# Fitting a nanobody to a Wzt C-terminal domain-containing protein

How do you bind a surface where acids, bases and greasy side chains lie side by side? A binder has to cover the nonpolar patches while finding partners for the polar groups that it takes away from water. That was the problem posed by a stretch of strands and loops on our target, a Wzt C-terminal domain-containing protein from Actinomycetota.

The target sequence, possibly a single domain of that protein: MDGGRRYMAGDIVRAELVLEHAANLSRIFVAFSHERDPLTELYFEATHFPAEGNERTADGTRRSRVLLEAPVPPETVPGVYALDRVNVFSVGGKLSRLREGGLAGVSGASFEVVEEPAEPPTVAGLEFLA

The starting nanobody: EVQLVESGGGLVQAGDSLRLSCTASGRTDEIVAMAWFRQAPGKEREFVSVILLESGRTDYADSVRGRFSISADSAKNTVYLQMNSLKPEDTAVYYCAVRFKQVGRRVRRPSEYDHWGQGTQVTVSS

Every structure and binding effect I describe was computed, and none was measured. Residues are numbered sequentially along each chain, with no antibody scheme.

At the outset, the nanobody met the target through its CDR2 and CDR3 loops. In each round, a script made one or more replacements in the working design, meaning the best design up to that point.

## CDR3 and its neighbours in CDR2

Round 1 tried Arg105Gln in CDR3, where the arginine lay against the target's Glu75 and formed a salt bridge with it. The replacement was predicted to weaken binding. The variant could not be placed reliably on the target, so its contacts were unknown, but a neutral amide would presumably be a poorer partner for that carboxylate.

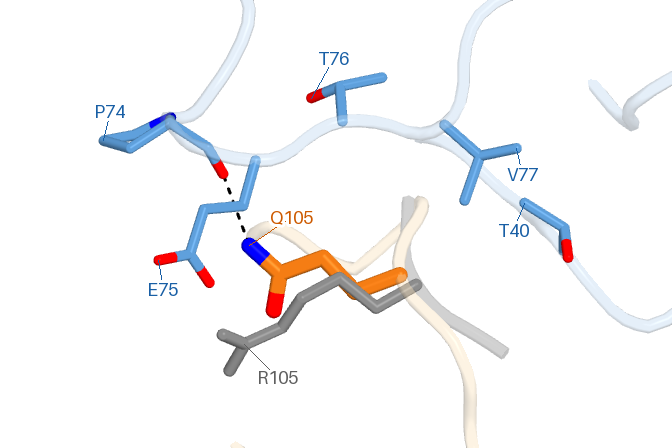
Arg105Gln near target Glu75 and Thr76, with the old side chain in gray, the new one in orange and target residues in blue. Dashes in these pictures mark polar contacts in a single prediction; the description keeps to bonds found in a majority of the models.

Round 2 moved one residue along, to Gly104Asp. The glycine's backbone was hydrogen-bonded to the backbones of target Glu41 and Val77. This variant was inferior by the score, and its position was uncertain. Backbones that pair so closely leave little room, so I suspect crowding, perhaps aggravated by putting an acid near Glu41.

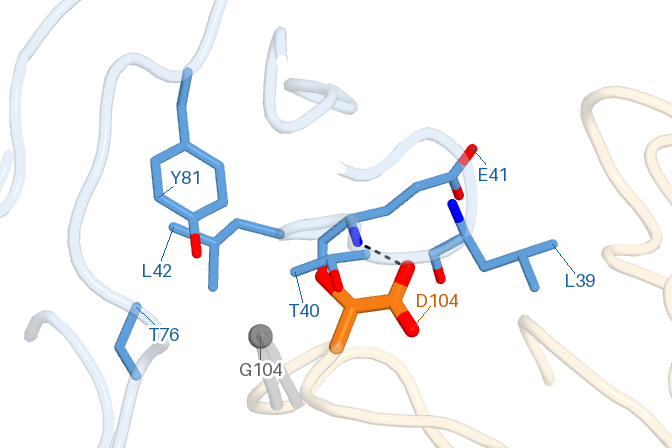
Gly104Asp beside target Thr40, Glu41, Leu42 and Tyr81.

Round 3 combined Thr58Gln + Asp59Tyr + Gly104Ala. In CDR2, Thr58 only grazed target Leu39 and Asp59 rested against it, while Gly104 made the backbone bonds we just met. Together, the replacements were expected to reduce affinity. No dependable complex emerged. Even a methyl group may have been too much at position 104, though the CDR2 changes could equally have been responsible.

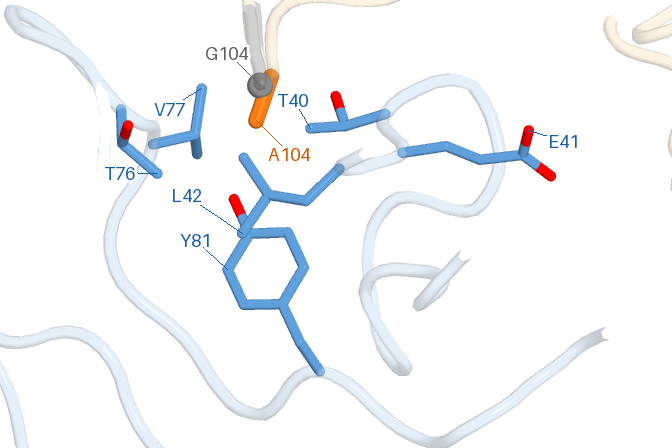
Gly104Ala among target Glu41, Leu42, Val77 and Tyr81.

In round 4 came Gly104Asp + Arg105Lys + Arg106Trp, covering the glycine, the partner of target Glu75, and an arginine that leaned on target Val77. The score put this variant below the working design. Its contacts could not be trusted, and since Gly104Asp had been unfavorable alone, we learned little about the lysine or the tryptophan.

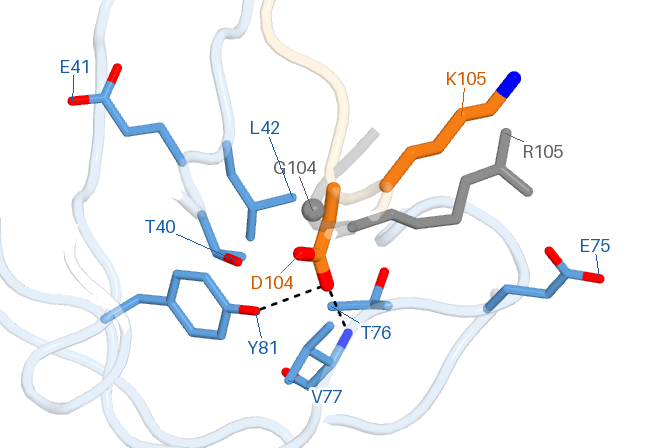
Gly104Asp + Arg105Lys with target Glu41, Glu75 and Val77.

Round 5 tested Gly104Lys + Arg106Tyr + Val107Ile. The original residues held the target's backbone, Val77 and Leu39, respectively. Weaker binding was predicted, with no clear docking arrangement. A long lysine in the glycine's place was a plausible cause, but this round could not separate the three replacements.

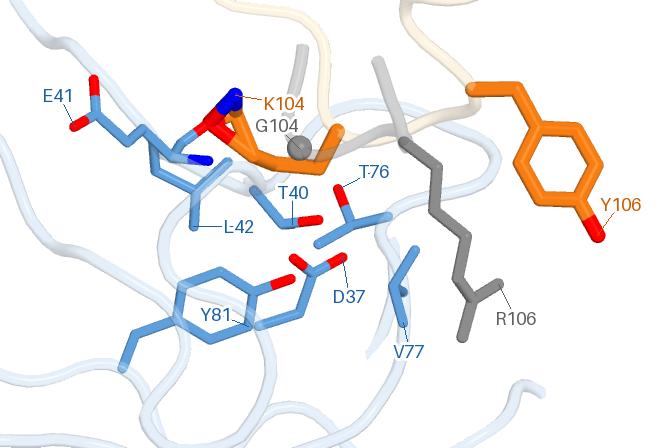
Gly104Lys + Arg106Tyr near target Asp37, Glu41 and Val77.

Round 6 took us to CDR2 for Arg57Gln. The arginine had mixed company on the target, forming a salt bridge with Asp84 while sitting near the positive Arg85. The replacement was expected to reduce affinity. Without a reliable structure, I can only infer that the attraction given up outweighed any repulsion relieved. The starting nanobody remained the working design.

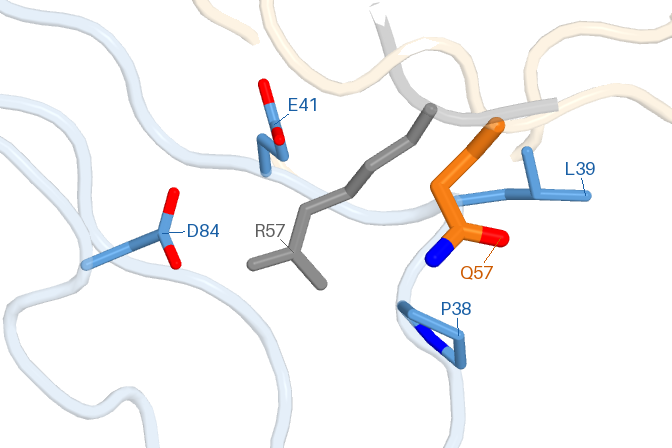
Arg57Gln beside target Pro38, Leu39, Glu41 and Asp84.

## Around the target's Tyr43 and its charged residues

Round 7 introduced Gln102Arg in CDR3, where the glutamine lay against target Glu41 and Tyr43. This was predicted to strengthen binding, and the variant became the working design. The arginine still touched Tyr43, but it lost the Glu41 contact and approached the like charge of target Arg85. Those local contacts did not explain the gain.

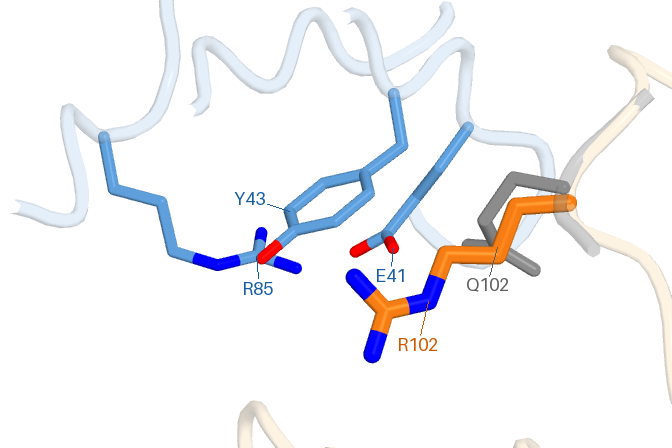
Gln102Arg with target Glu41, Tyr43 and Arg85.

Round 8 applied Arg57Lys + Lys101Arg + Arg105Leu. In the updated model, Arg57 hydrogen-bonded to target Ser33, lay across Pro38 and Leu39, and formed salt bridges with Glu41 and Asp84, still near Arg85. The binder's Lys101 had no consistent partner, and Arg105 paired with target Glu75. The variant was far inferior by the score and could not be positioned with confidence. Leucine cannot form a salt bridge, and lysine may not reproduce the reach of arginine's broad guanidinium group, so either could have contributed.

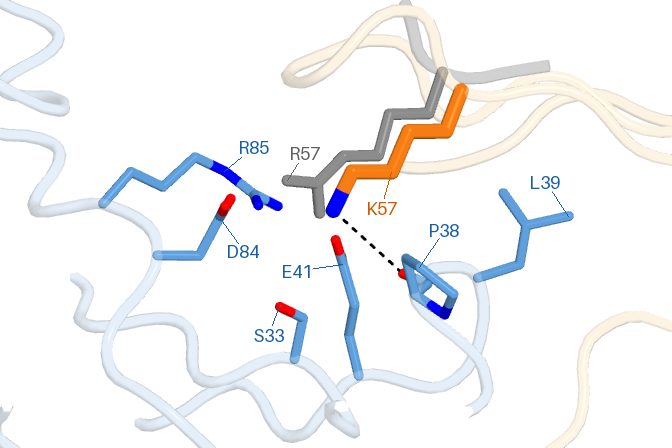
Arg57Lys among target Ser33, Leu39, Glu41, Asp84 and Arg85.

Round 9 made the single replacement Gly104Arg, at the backbone pairing with target Glu41 and Val77. The prediction was a large loss of affinity, and the geometry was left in doubt. Both charges had now fared badly here, which suggested a problem of space or backbone shape.

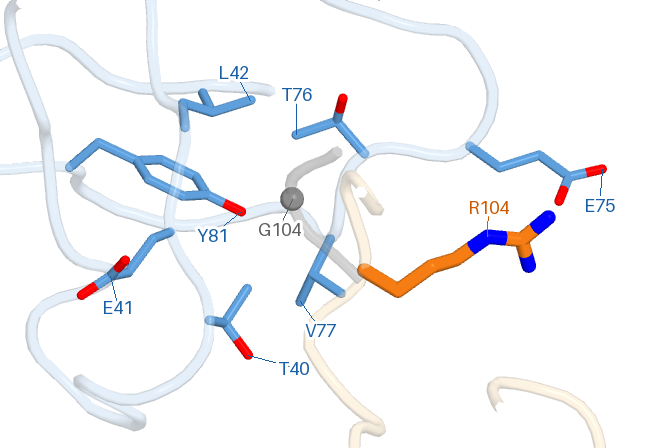
The Gly104Arg variant laid onto the earlier design's pose, near target Glu41, Glu75 and Val77.

Round 10 turned to Glu54Asn in CDR2. The glutamate lay against target Arg85, formed salt bridges with Arg85 and Arg97, and hydrogen-bonded to Asn87. Asparagine was predicted to weaken binding. No trustworthy contacts could be read, but a shorter, uncharged side chain probably served those arginines less well.

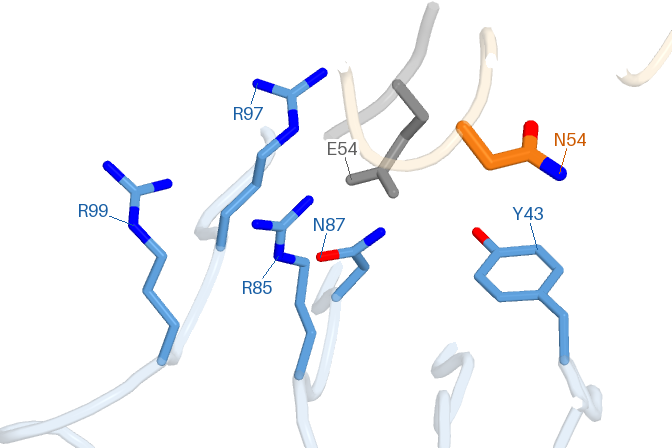
Glu54Asn facing target Arg85, Asn87 and Arg97.

Round 11 tested Arg105Leu by itself, again at the salt bridge to target Glu75. It was expected to reduce affinity sharply, and the binding orientation was unresolved. Taken with the glutamine result, this suggested that neither a neutral polar group nor hydrophobic bulk could stand in for the positive charge.

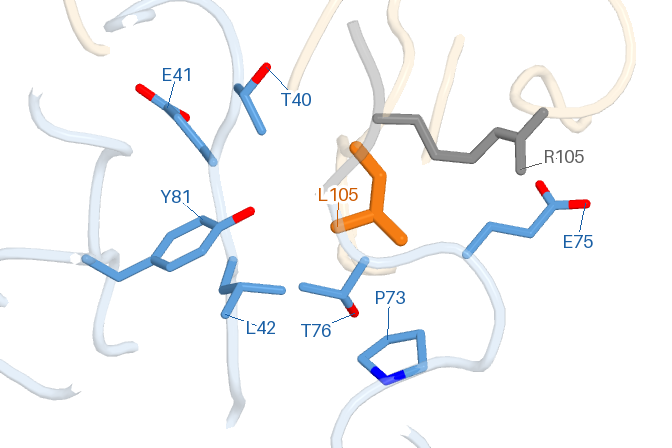
Arg105Leu near target Pro73, Glu75 and Thr76.

Round 12 brought Arg106Pro. In the working design, this arginine touched target Val77 and also formed a salt bridge with Asp37. Proline was inferior by the score. The model offered no firm placement, but proline removes the charge and restricts the backbone, and either might have unsettled the loop.

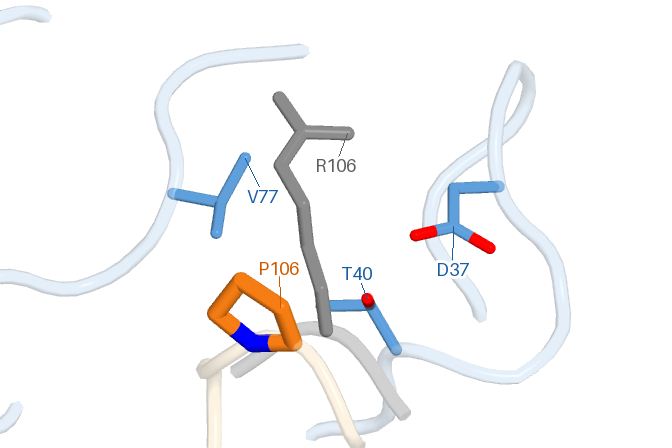
Arg106Pro beside target Asp37, Thr40 and Val77.

## CDR1 and the target's basic patch

Round 13 reached CDR1 with Ile31Asn, at an isoleucine that made no lasting contact with the target. The variant was superior by the score and was carried forward. The asparagine settled against target Tyr43. That added contact may have explained the gain, with a small amide suiting a partly polar edge of the interface.

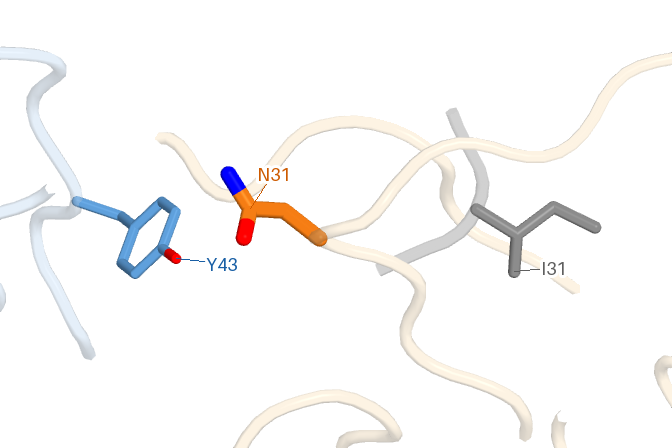
Ile31Asn beside target Tyr43, with the old binder laid onto the new pose.

Round 14 tried Glu54Asp. The glutamate was touching and salt-bridging target Arg85 and Arg97, with a hydrogen bond to Asn87 and a backbone hydrogen bond to Arg97. The replacement was expected to enhance affinity, and it entered the working design.

Aspartate kept all those polar interactions, although it no longer nestled against Arg97, and the binder's Ser55 regained a backbone hydrogen bond to target Arg99. Recall that asparagine, of nearly the same size, had been unfavorable. My reading is that the charge mattered, and that a shorter chain delivered it with less flexibility to lose.

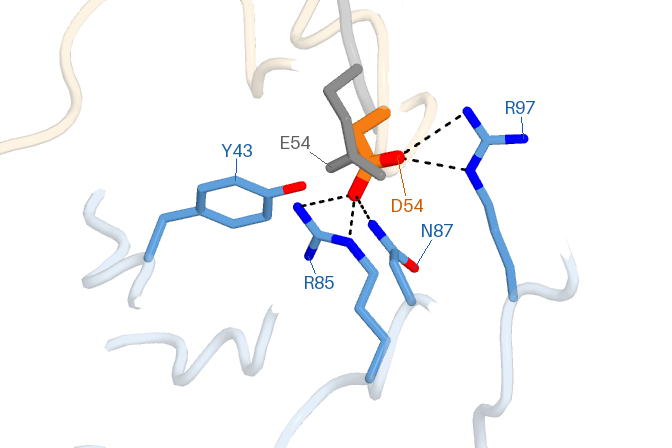
Glu54Asp with target Tyr43, Arg85, Asn87 and Arg97.

Round 15 made Thr28Ile, at a CDR1 threonine with no regular partner on the target. Predicted binding was essentially unchanged, so the working design kept its threonine. Isoleucine found no partner either, which probably explained the indifference. Elsewhere, the binder's Val103 lost touch with target Pro73, at no evident net cost.

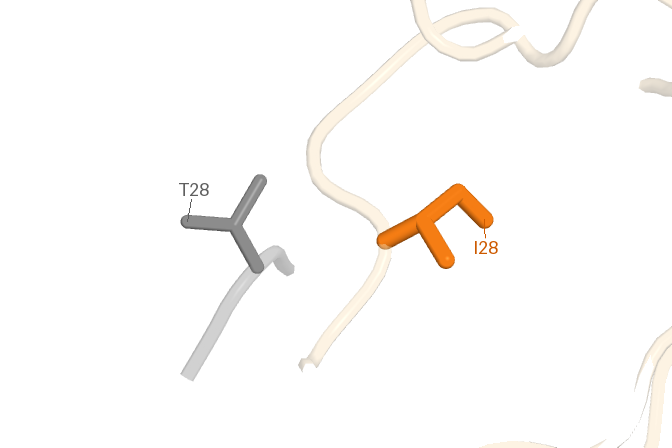
Thr28Ile, with the old binder laid onto the new pose and no target residue close enough to draw.

## Along CDR3

Round 16 combined Arg102Asn + Arg105Lys + Val107Trp, at positions that touched the target's Tyr43, Glu75 and Leu39, respectively. The set was predicted to weaken binding. Yet each new residue kept its partner, lysine preserved the salt bridge, and tryptophan added a hydrogen bond to the Leu39 backbone. The binder's Ser55 did lose its bond to target Arg99, but the contacts gave no clear explanation, and no single replacement could be blamed.

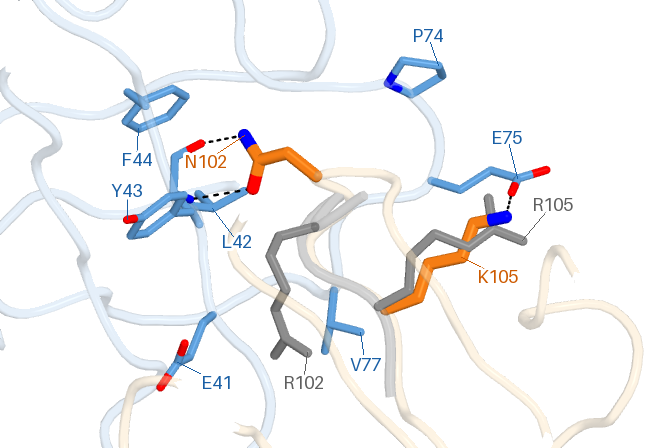
Arg102Asn + Arg105Lys near target Glu41, Tyr43 and Glu75.

Round 17 tested Phe100Met + Arg102Gln + Glu112Asp. Of the outgoing residues, only Arg102 consistently touched the target, at Tyr43. This combination was superior by the score and became the working design.

The restored glutamine lay against target Glu41, and its backbone hydrogen-bonded to that of Tyr43. Met100 and Asp112 made no persistent target contacts. Meanwhile, the binder's Glu30 came to rest on target Phe89, and Ser55 let go of target Arg99. The added backbone pairing may have helped, but arginine had beaten glutamine in round 7, so the credit belonged to the combination as a whole.

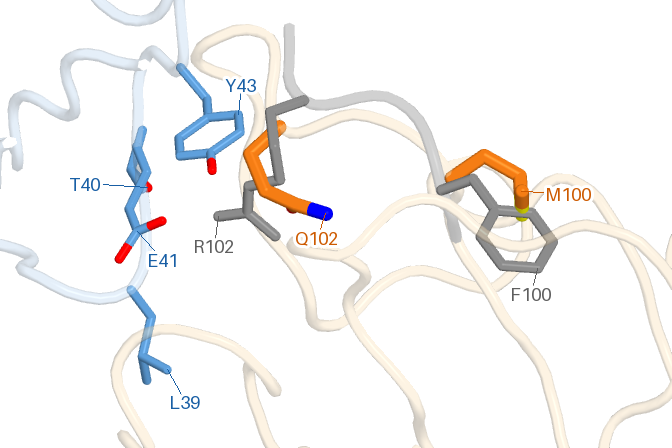
Phe100Met + Arg102Gln with target Leu39, Thr40, Glu41 and Tyr43.

Round 18 tried Gly104Lys alone, with the glycine still bonded to the backbones of target Glu41 and Val77. Binding was predicted to weaken greatly, and the replacement was dropped. The variant had no well-defined placement. As with the other residues tried here, a side chain probably interfered with the close approach of the backbones.

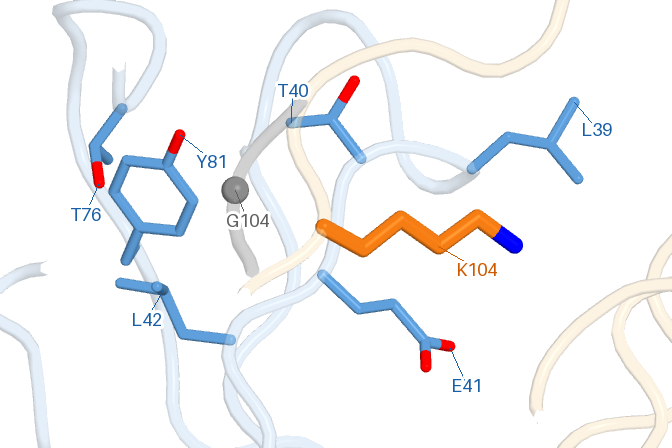
The Gly104Lys variant laid onto the earlier design's pose, beside target Thr40, Glu41, Leu42 and Tyr81.

## The whole interface

The best design overall came from round 17 and carried Ile31Asn + Glu54Asp + Phe100Met + Glu112Asp, with position 102 back at its original glutamine. It was far superior to the start by the score, and its interface was modelled with confidence.

Its sequence: EVQLVESGGGLVQAGDSLRLSCTASGRTDENVAMAWFRQAPGKEREFVSVILLDSGRTDYADSVRGRFSISADSAKNTVYLQMNSLKPEDTAVYYCAVRMKQVGRRVRRPSDYDHWGQGTQVTVSS

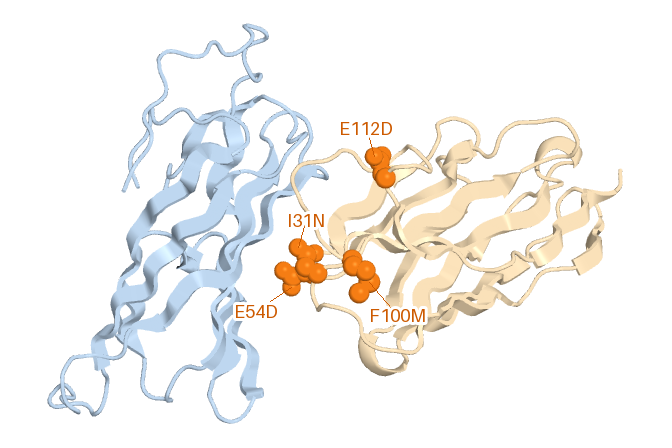
The final complex, with the target in pale blue, the binder in pale orange and side chains that differ from the start as orange spheres.

So what did this target want from a binder? In CDR3, the predictions favored glycine at 104, paired with the backbones of target Glu41 and Val77, followed by arginine at 105 for Glu75 and arginine at 106 against Val77. In CDR2, they favored a short acid at 54 for target Arg85, Arg97 and Asn87, and arginine at 57 for Glu41 and Asp84. The binder's Leu52 and Asp59 covered target Leu39, although neither was tested alone.

Around target Tyr43, the predictions preferred a small amide at binder position 31, where the final asparagine also hydrogen-bonded to target Glu41. Position 102 accepted glutamine or arginine, with the better choice possibly depending on its surroundings.

What they argued against was a side chain at 104, a proline at 106, or a neutral residue at 54, 57 or 105. If you were designing for this site, they would favor preserving the backbone pairing and the matched charges, then adjusting side-chain length and the edges of the interface.